The target is cyclic pyranopterin monophosphate synthase from Aphanomyces invadans.

Target sequence: MALPPVLRLRQLGRAAIPRRAKHGLTHVNPENQPNMVDVTEKAITERSAVARSIVRFPAGVLDSLRHDAELMSKKGPVLTTAILAGVMGAKKTSDLIPFCHPLALNDCKVTLHVQDDDSTVHIQCAVKCTGRTGVEMEALTGASIAALCVYDMCKALSHDLIIEETRLLSKTGGKAPFLHRDT

Starting minibinder sequence: MDDIEDFFQDFLKYATDEDDFELLIEFLESWRKFVINGDDDDDYEVEEFLRLERRVRRLLRERRENQ

In silico complex, binder last:
Amino acid sequence: MALPPVLRLRQLGRAAIPRRAKHGLTHVNPENQPNMVDVTEKAITERSAVARSIVRFPAGVLDSLRHDAELMSKKGPVLTTAILAGVMGAKKTSDLIPFCHPLALNDCKVTLHVQDDDSTVHIQCAVKCTGRTGVEMEALTGASIAALCVYDMCKALSHDLIIEETRLLSKTGGKAPFLHRDT
Amino acid sequence: MDDIEDFFQDFLKYATDEDDFELLIEFLESWRKFVINGDDDDDYEVEEFLRLERRVRRLLRERRENQ
């Protein structure tokens, strides 16, 4: 995977900040205290995030699409296609969302569940990586793209589908929490 | 069928591990059922899908052999 220009800019920005700290560190070398702090704060952790999106269908539309464990539209199998679209969306997050770094995801899992009693499809995107950056944007993007895929494949039946809610459900692994102060 | 092939080519740019390849296989199997059971009598669409399936399976095997 070739690194995008956005990643190079972010790496240069980090180097610029440590450059000023490096001047302080070189002047403090007999003290050696900044090096201990840097080692402590450089811990790499396993990070995860789960996001959800909900697509609401007009009455009767879900029933008309139901075929065993799948929803079959004129464009093909809806749930299977949305899973793949969501995984691709999560992997493409750094190409789409400004200032998101390219990340090597350890795991990305998109699941869809049909809730017949309220005519909704519930989408979850769970992402894991190892590093210093959270993956909540990857999870949110994956859930969002899967929802759009459901909409697109079913829109011939109705334009009254509603993507009601896309939200973060959880995130873990913030062992360097100070970097997320603005959340 | 062209839209599906474009999607596969794009996904292959981002496919990096065995879970990604397994998703592609599940997708192909689900679409195979859709294409074959469509009762469209369109041998052209079935033949196009089978060519795509063979190409994707070959690419996945090559990726697995390269570790």
């Amino acid at each position: 995977m070739a690194l995008p220009p956005v990643l190079r800019l972010r790496q240069l920005g980090r180097a610029a900040i440590p450059r000023r700290a490096k001047h302080g560190l070189t002047h403090v070398n007999p003290e050696n205290q900044p090096n201990m702090v840097d080692v402590t704060e450089k811990a790499i952790t396993e990070r995860s995030a789960v996001a959800r999106s909900i697509v609401r269908f007009p009455a009767g539309v879900l029933d008309s699409l139901r075929h065993d464990a799948e929803l079959m539209s004129k464009k093909g199998p809806v749930l299977t296609t949305a899973i793949l679209a969501g995984v691709m969306g999560a992997k493409k997050t750094s190409d789409l969302i400004p200032f998101c770094h390219p990340l090597a995801l350890n795991d990305c899992k998109v699941t869809l569940h049909v809730q017949d009693d309220d005519s909704t499809v519930h989408i979850q995107c769970a992402v894991k990586c190892t590093g210093r950056t959270g993956v909540e944007m990857e999870a949110l993007t994956g859930a969002s793209i899967a929802a759009l895929c459901v909409y697109d494949m079913c829109k011939a039946l109705s334009h009254d589908l509603i993507i009601e809610e896309t939200r973060l459900l959880s995130k873990t692994g913030g062992k360097a929490p100070f970097l997320h102060r603005d959340t | 069928m062209d839209d599906i092939e474009d999607f596969f080519q794009d996904f292959l740019k981002y496919a990096t591990d065995e879970d990604d390849f397994e998703l592609l296989i599940e997708f192909l199997e689900s679409w195979r059922k859709f294409v074959i059971n469509g009762d469209d009598d369109d041998d052209y669409e079935v033949e196009e899908f089978l060519r795509l399936e063979r190409r994707v399976r070959r690419l996945l095997r090559e990726r697995r052999e390269n570790q």

All structures and binding effects described here are computed, not measured.

Relative to the starting design, our initial baseline, F11L is predicted to weaken the association with the target. F11, in the binder's first helix, lies against L84, V87 and M88, a nonpolar patch on a target helix. The mutant cannot be placed reliably, so its contacts are unknown. Leucine is also hydrophobic, but it probably covers less of this patch than the ring does. F11 stays.

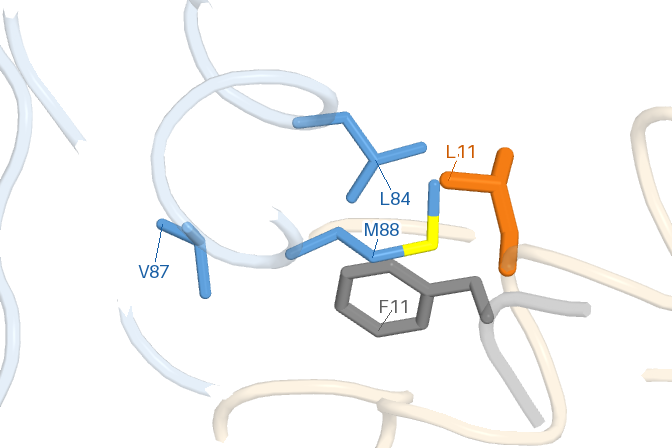
F11L overlaid on the earlier pose, with the old side chain in gray, the new one in orange and target residues L84, V87 and M88 in blue. Each close-up shows one of several predicted models, with close polar atoms joined by dashes; the text follows the consensus of the predictions, so the two can differ.

If Y14L is introduced, the prediction is a large improvement in binding. Y14, further along the first helix, rests against target K91 and K92 and hydrogen-bonds to D95. Leucine keeps both lysine contacts and a backbone hydrogen bond to K91, gives up D95 and reaches M88. Binder D10 also loses its salt bridge to target K92, and binder L23 and L24 lose some contact. A compact nonpolar group seems to fit well enough between the methionine and the lysines' hydrocarbon stems to outweigh these losses. This mutant becomes the baseline.

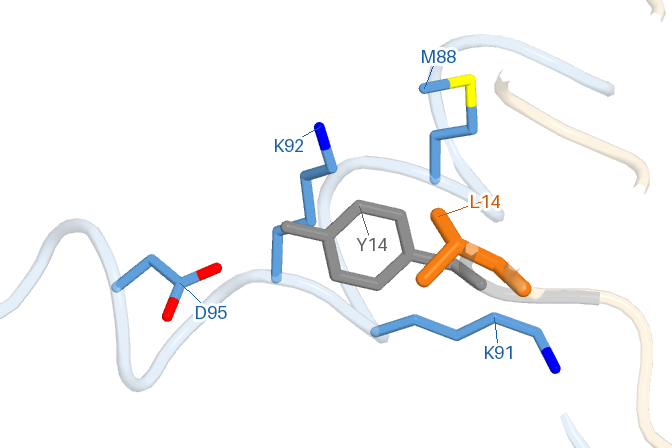
Y14L with target residues M88, K91, K92 and D95.

The F7Y mutant is expected to bind the target better. Both rings at this first-helix position lie on target L84 and M88, and the added hydroxyl has no evident partner. The differences appear elsewhere: binder L23 now meets target L84 and V87, and binder L24 regains L84, while binder T16 loses its hydrogen bond to K91. The benefit may come from a small shift in how the helices sit. F7Y joins Y14L in the baseline.

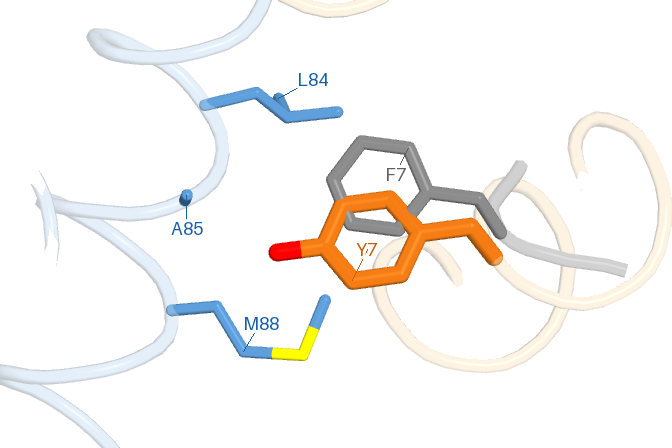
F7Y with target residues L84, A85 and M88.

Mutant G38F is predicted to be affinity-preserving. G38, in the loop after the binder's second helix, has no consistent partner. Phenylalanine reaches M72 in a target loop, but binder F34 loses touch with target K75. The exchange may simply cancel out, and the baseline keeps glycine.

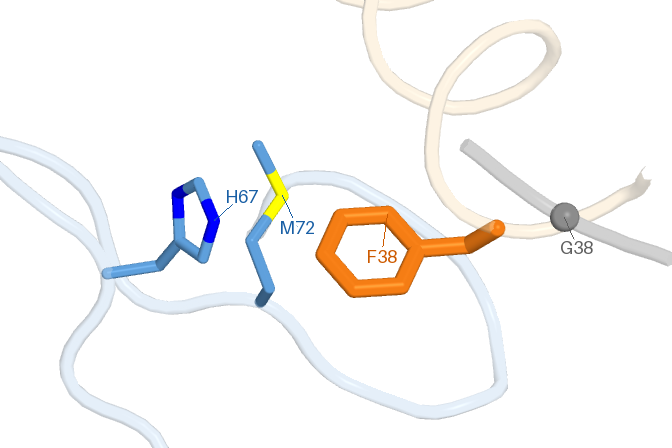
G38F with target residues H67 and M72.

Compared with the baseline, E26Q weakens the modelled association. This second-helix residue only grazes target T80, whether it is glutamate or glutamine, so the contacts do not explain the result. Losing a negative charge near a lysine-rich surface could matter, but that is conjecture. E26 is retained.

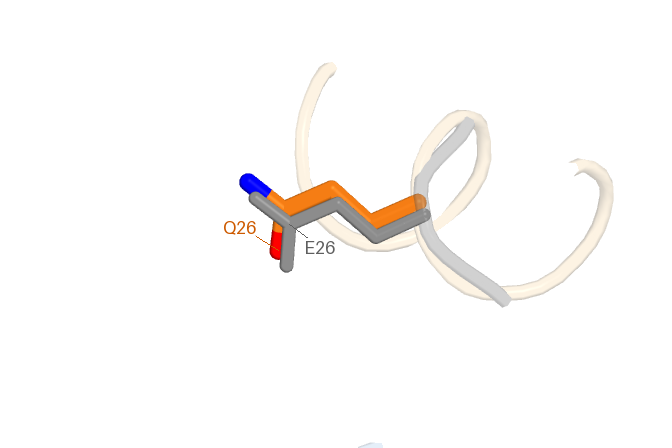
E26Q, with no target residue near enough to be drawn.

With F27H, the computed verdict is a large impairment. F27 projects from the second helix onto target T80, T81 and L84, and without it the model finds no dependable binding arrangement. Histidine keeps a flat ring but is smaller and more polar, which probably suits the leucine and the threonine methyl groups poorly. The substitution is dropped.

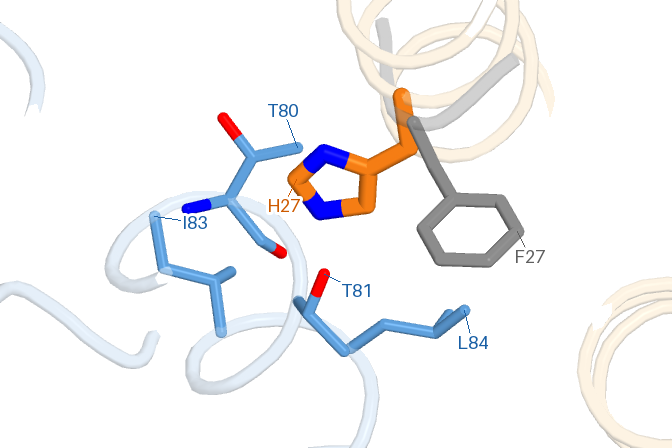
F27H with target residues T80, T81, I83 and L84.

The L23A mutant is predicted to bind much worse. L23, one helical turn before F27, sits among target I83, L84 and V87, whereas alanine only brushes the first two. Binder D10 recovers its salt bridge to target K92, and binder T16 gains a hydrogen bond to the backbone of target L105. These polar gains apparently cannot make up for leaving a hydrophobic cluster uncovered. L23 stays.

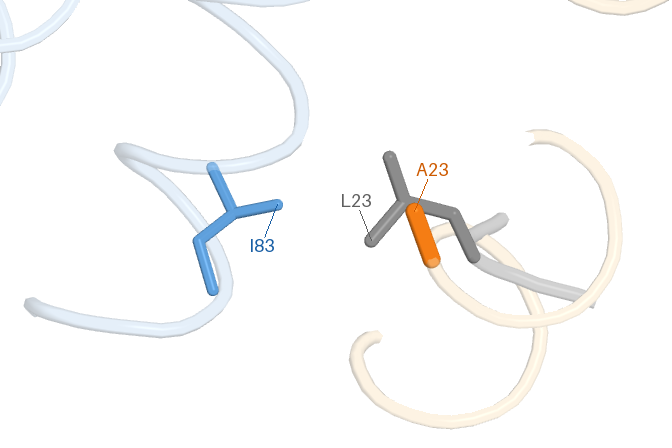
L23A near target residue I83, with the earlier binder overlaid on the new pose.

Mutant L14A comes out as strongly affinity-lowering in the model. Alanine keeps the contact and backbone hydrogen bond with target K91 but no longer reaches M88 or K92, and binder L24 slips off target L84. Taken with Y14L, this suggests that leucine's advantage over tyrosine goes beyond being smaller: the side chain must still be long enough to fill the site. The baseline keeps L14.

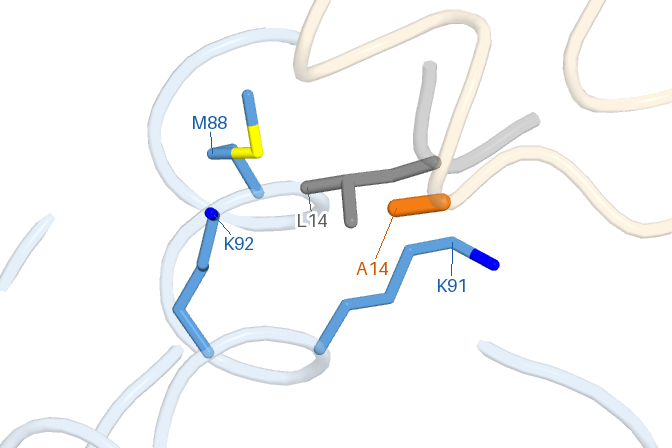
L14A with target residues M88, K91 and K92.

Against the baseline, Y7H+D10E+F11Q+L14Q is predicted to weaken the association greatly. In the baseline, all four of these first-helix residues touch target M88, and between them they also cover L84, V87, K91 and K92. The mutant's position on the target is uncertain. Turning three largely nonpolar side chains polar probably removes much of the helix's grip, although the effect cannot be assigned to any one substitution. None is carried forward.

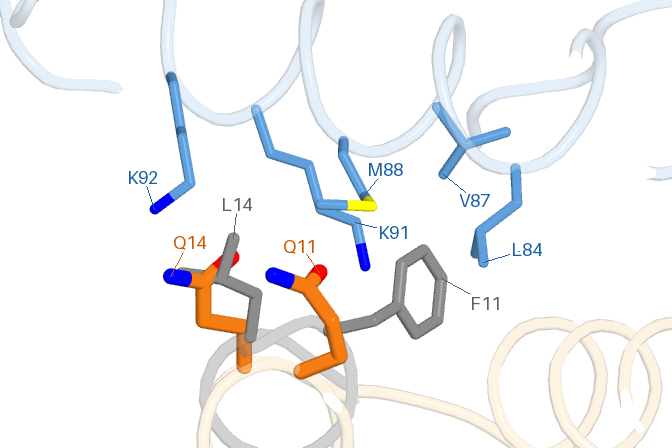
L14Q and F11Q with target residues L84, V87, M88, K91 and K92.

If D10F is introduced, binding is expected to suffer greatly. D10 touches target M88 and lies near K92, its salt-bridge partner in some of the modelled complexes. A phenyl ring might seem a good match for methionine, yet the mutant yields no trustworthy placement. The position may have little room for a bulky ring, or may favor an acid near the lysine. D10 is kept.

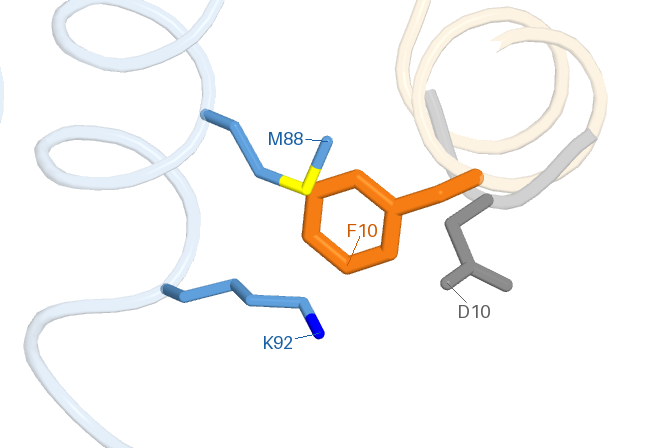
D10F overlaid on the earlier pose, with target residues M88 and K92.

The S30H mutant binds far worse in the prediction. S30, in the second helix, nestles against target P77 and T80 and hydrogen-bonds to the threonine. Histidine still touches T80 but loses both the bond and the proline contact. The binder passes close to the target here, where a loop leads into the helix, and the ring is probably too large for the gap. The baseline is unchanged.

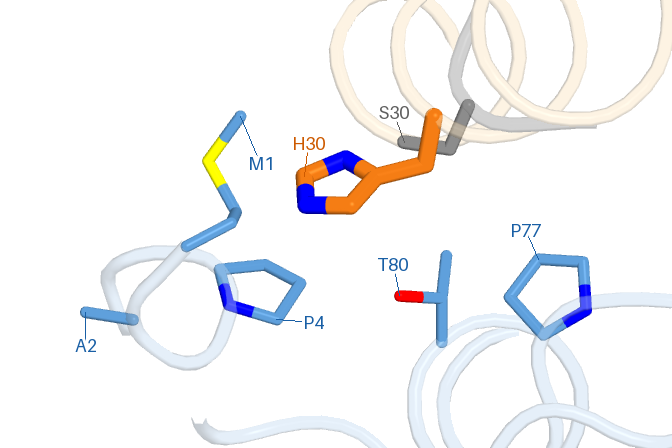
S30H with target residues P77, T80, M1, A2 and P4, the earlier binder overlaid on the new pose.

Mutant D19A+D20V+L23K+L24R is predicted to be strongly affinity-lowering. In the baseline's second helix, D19 forms a salt bridge with target K109 while lying near the like-charged D107, and D20 pairs with target K91. L23 and L24 cover the nonpolar surface around target L84. The mutant, which has no reliable docked structure, removes both acids and puts positive charges in place of the leucines. Either could be costly, and their effects cannot be separated. The whole set is discarded.

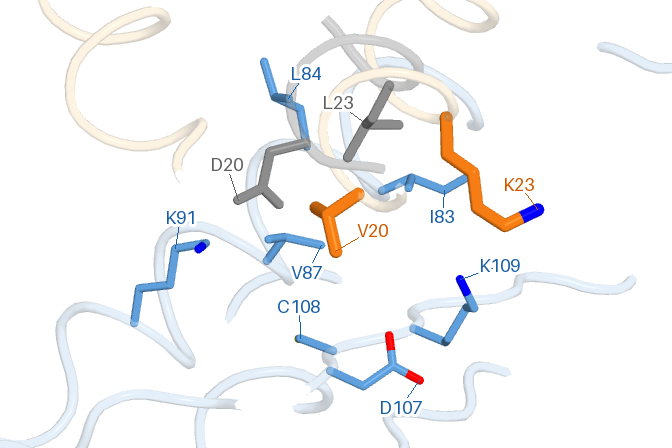
L23K and D20V overlaid on the earlier pose, with target residues I83, L84, V87, K91, D107, C108 and K109.

Relative to the baseline, D19T+S30A+F34W+R63H strengthens the predicted association. Near the end of the second helix, F34 rests on target K75, G76 and P77. Tryptophan keeps these, extends to M72 and K74, and hydrogen-bonds to the backbone of S73. Its broad ring and NH donor seem well suited to a loop that offers both nonpolar surface and exposed backbone.

In the same mutant, A30 keeps target P77 and T80 without serine's hydrogen bond, while binder F27 loses T80. T19 removes the charge clash with target D107 but also the salt bridge to K109. Position 63, in the third helix, has no steady target contact before or after. W34 is a plausible contributor, but no mutant isolates it, and all four substitutions enter the baseline together.

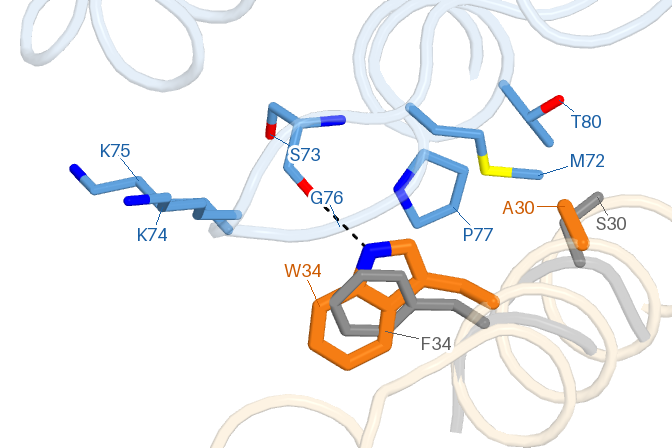
F34W and S30A with the target's M72 to P77 loop and T80.

If G38F is introduced into this new baseline, the predicted verdict is essentially no change. The phenylalanine reaches target H67 and M72, which glycine does not, while binder L14 loses contact with target M88. Once again, added contact at the edge of the interface comes with a loss elsewhere and no net benefit. G38 remains.

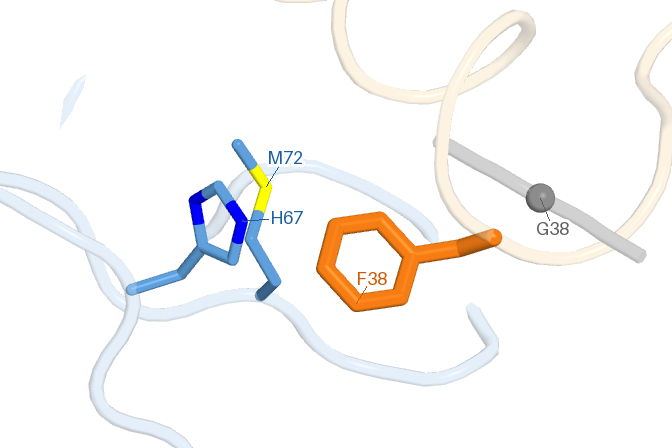
G38F on the updated baseline, with target residues H67 and M72.

The F27H mutant of this baseline is expected to bind much worse. This time the complex can be interpreted: histidine touches target T80, T81 and L84, where phenylalanine touches only the last two. However, binder L24 leaves target L84 and binder A30 leaves P77. Both tests of this substitution suggest that the site needs a nonpolar ring, and that merely touching the same residues is not enough. F27 stays.

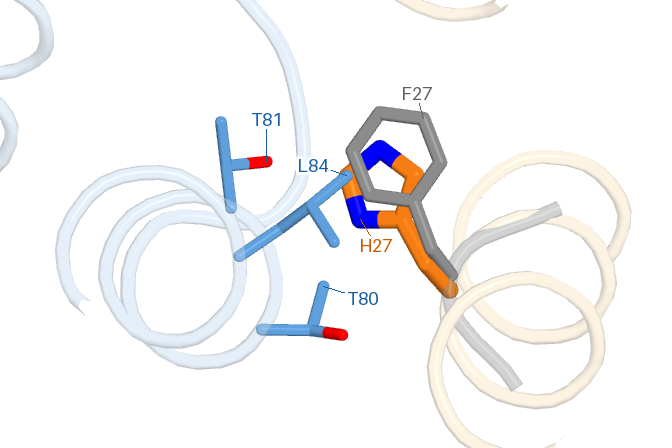
F27H with target residues T80, T81 and L84, the earlier binder overlaid on the new pose.

Mutant D10E is computed to be affinity-preserving. Aspartate now only skims target M88, and the longer glutamate skims M88 and K92 without forming a salt bridge. Either acid appears acceptable here, unlike phenylalanine. This also suggests that D10E was not the main liability in Y7H+D10E+F11Q+L14Q, although the background differs. The baseline keeps D10.

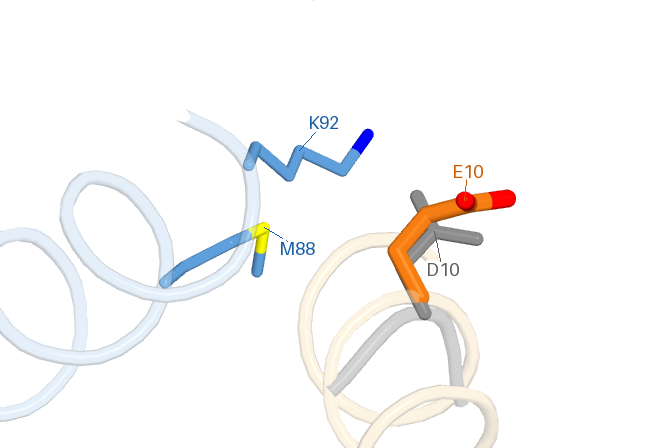
D10E with target residues M88 and K92.

Compared with the baseline, W31L is predicted to weaken the association. W31, in the second helix, lies along target K75, G76 and P77 and hydrogen-bonds to T81, linking the target's loop and helix. Leucine, which is smaller and has no side-chain donor, keeps only P77. Binder W34 also loses target K74, and binder L14 loses M88. Binder F27 regains target T80 and binder N37 bonds to target H67, but these gains seem too small to replace the indole. W31 is retained.

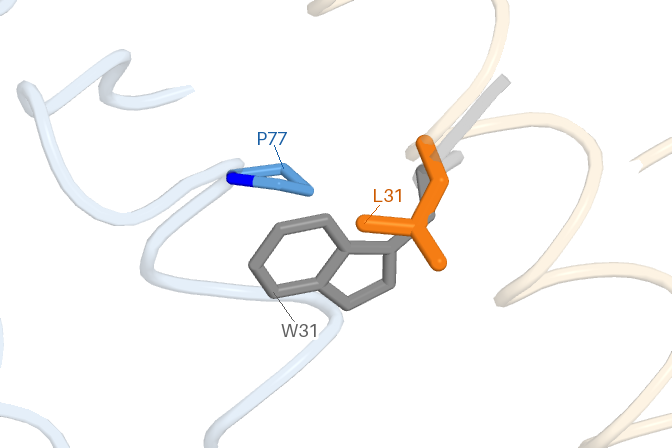
W31L with target residue P77, the earlier binder overlaid on the new pose.

With N37L, no real change in binding is predicted. N37, at the end of the second helix, hardly reaches target H67, whereas leucine settles against both H67 and M72. As with G38F, extra nonpolar contact in this area brings no evident gain, perhaps because it is too exposed to solvent. N37 stays.

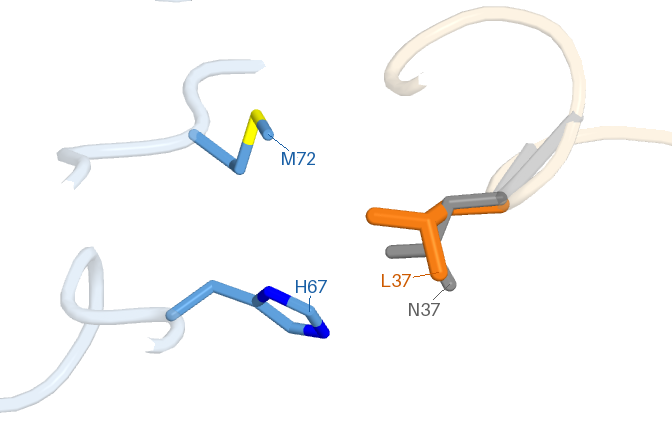
N37L with target residues H67 and M72.

The best design overall carries F7Y+Y14L+D19T+S30A+F34W+R63H. It is predicted to bind far better than the starting design, and its interface is modelled with confidence.

Final sequence: MDDIEDYFQDFLKLATDETDFELLIEFLEAWRKWVINGDDDDDYEVEEFLRLERRVRRLLREHRENQ

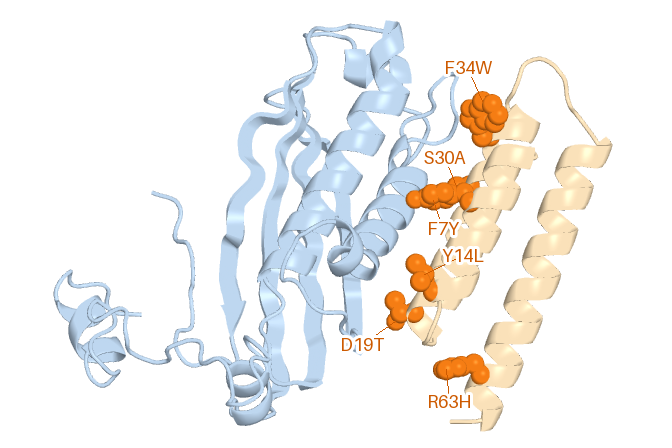
The final complex, with the target in pale blue, the binder in pale orange and the side chains that differ from the start as orange spheres.

The predictions favor a binder that covers two neighboring surfaces of this target. The first is the helix face from T80 to K92, centered on L84, V87 and M88. It is best served by aromatic rings at binder positions 7, 11 and 27, with tyrosine preferred at 7 and phenylalanine at the other two. Leucines at 14, 23 and 24 complete the cover, and D20 supplies a salt bridge to target K91, though neither D20 nor L24 is tested alone.

The second surface is the target loop from M72 to P77. Here the favored design uses tryptophans at binder positions 31 and 34, which combine broad contact with hydrogen bonds to target T81 and the S73 backbone, and a small residue at position 30. The support for W31 is direct, whereas W34 and A30 are supported only as part of a group.

The predictions argue against shrinking binder residues 11, 23 or 31, trimming 14 to alanine, or putting polar side chains on the hydrophobic face. They also disfavor bulky rings at 10 and 30 and the replacement of the acid at 26 by its amide. Extra hydrophobic side chains at 37 or 38, reaching toward target H67 and M72, are tolerated but bring no predicted gain.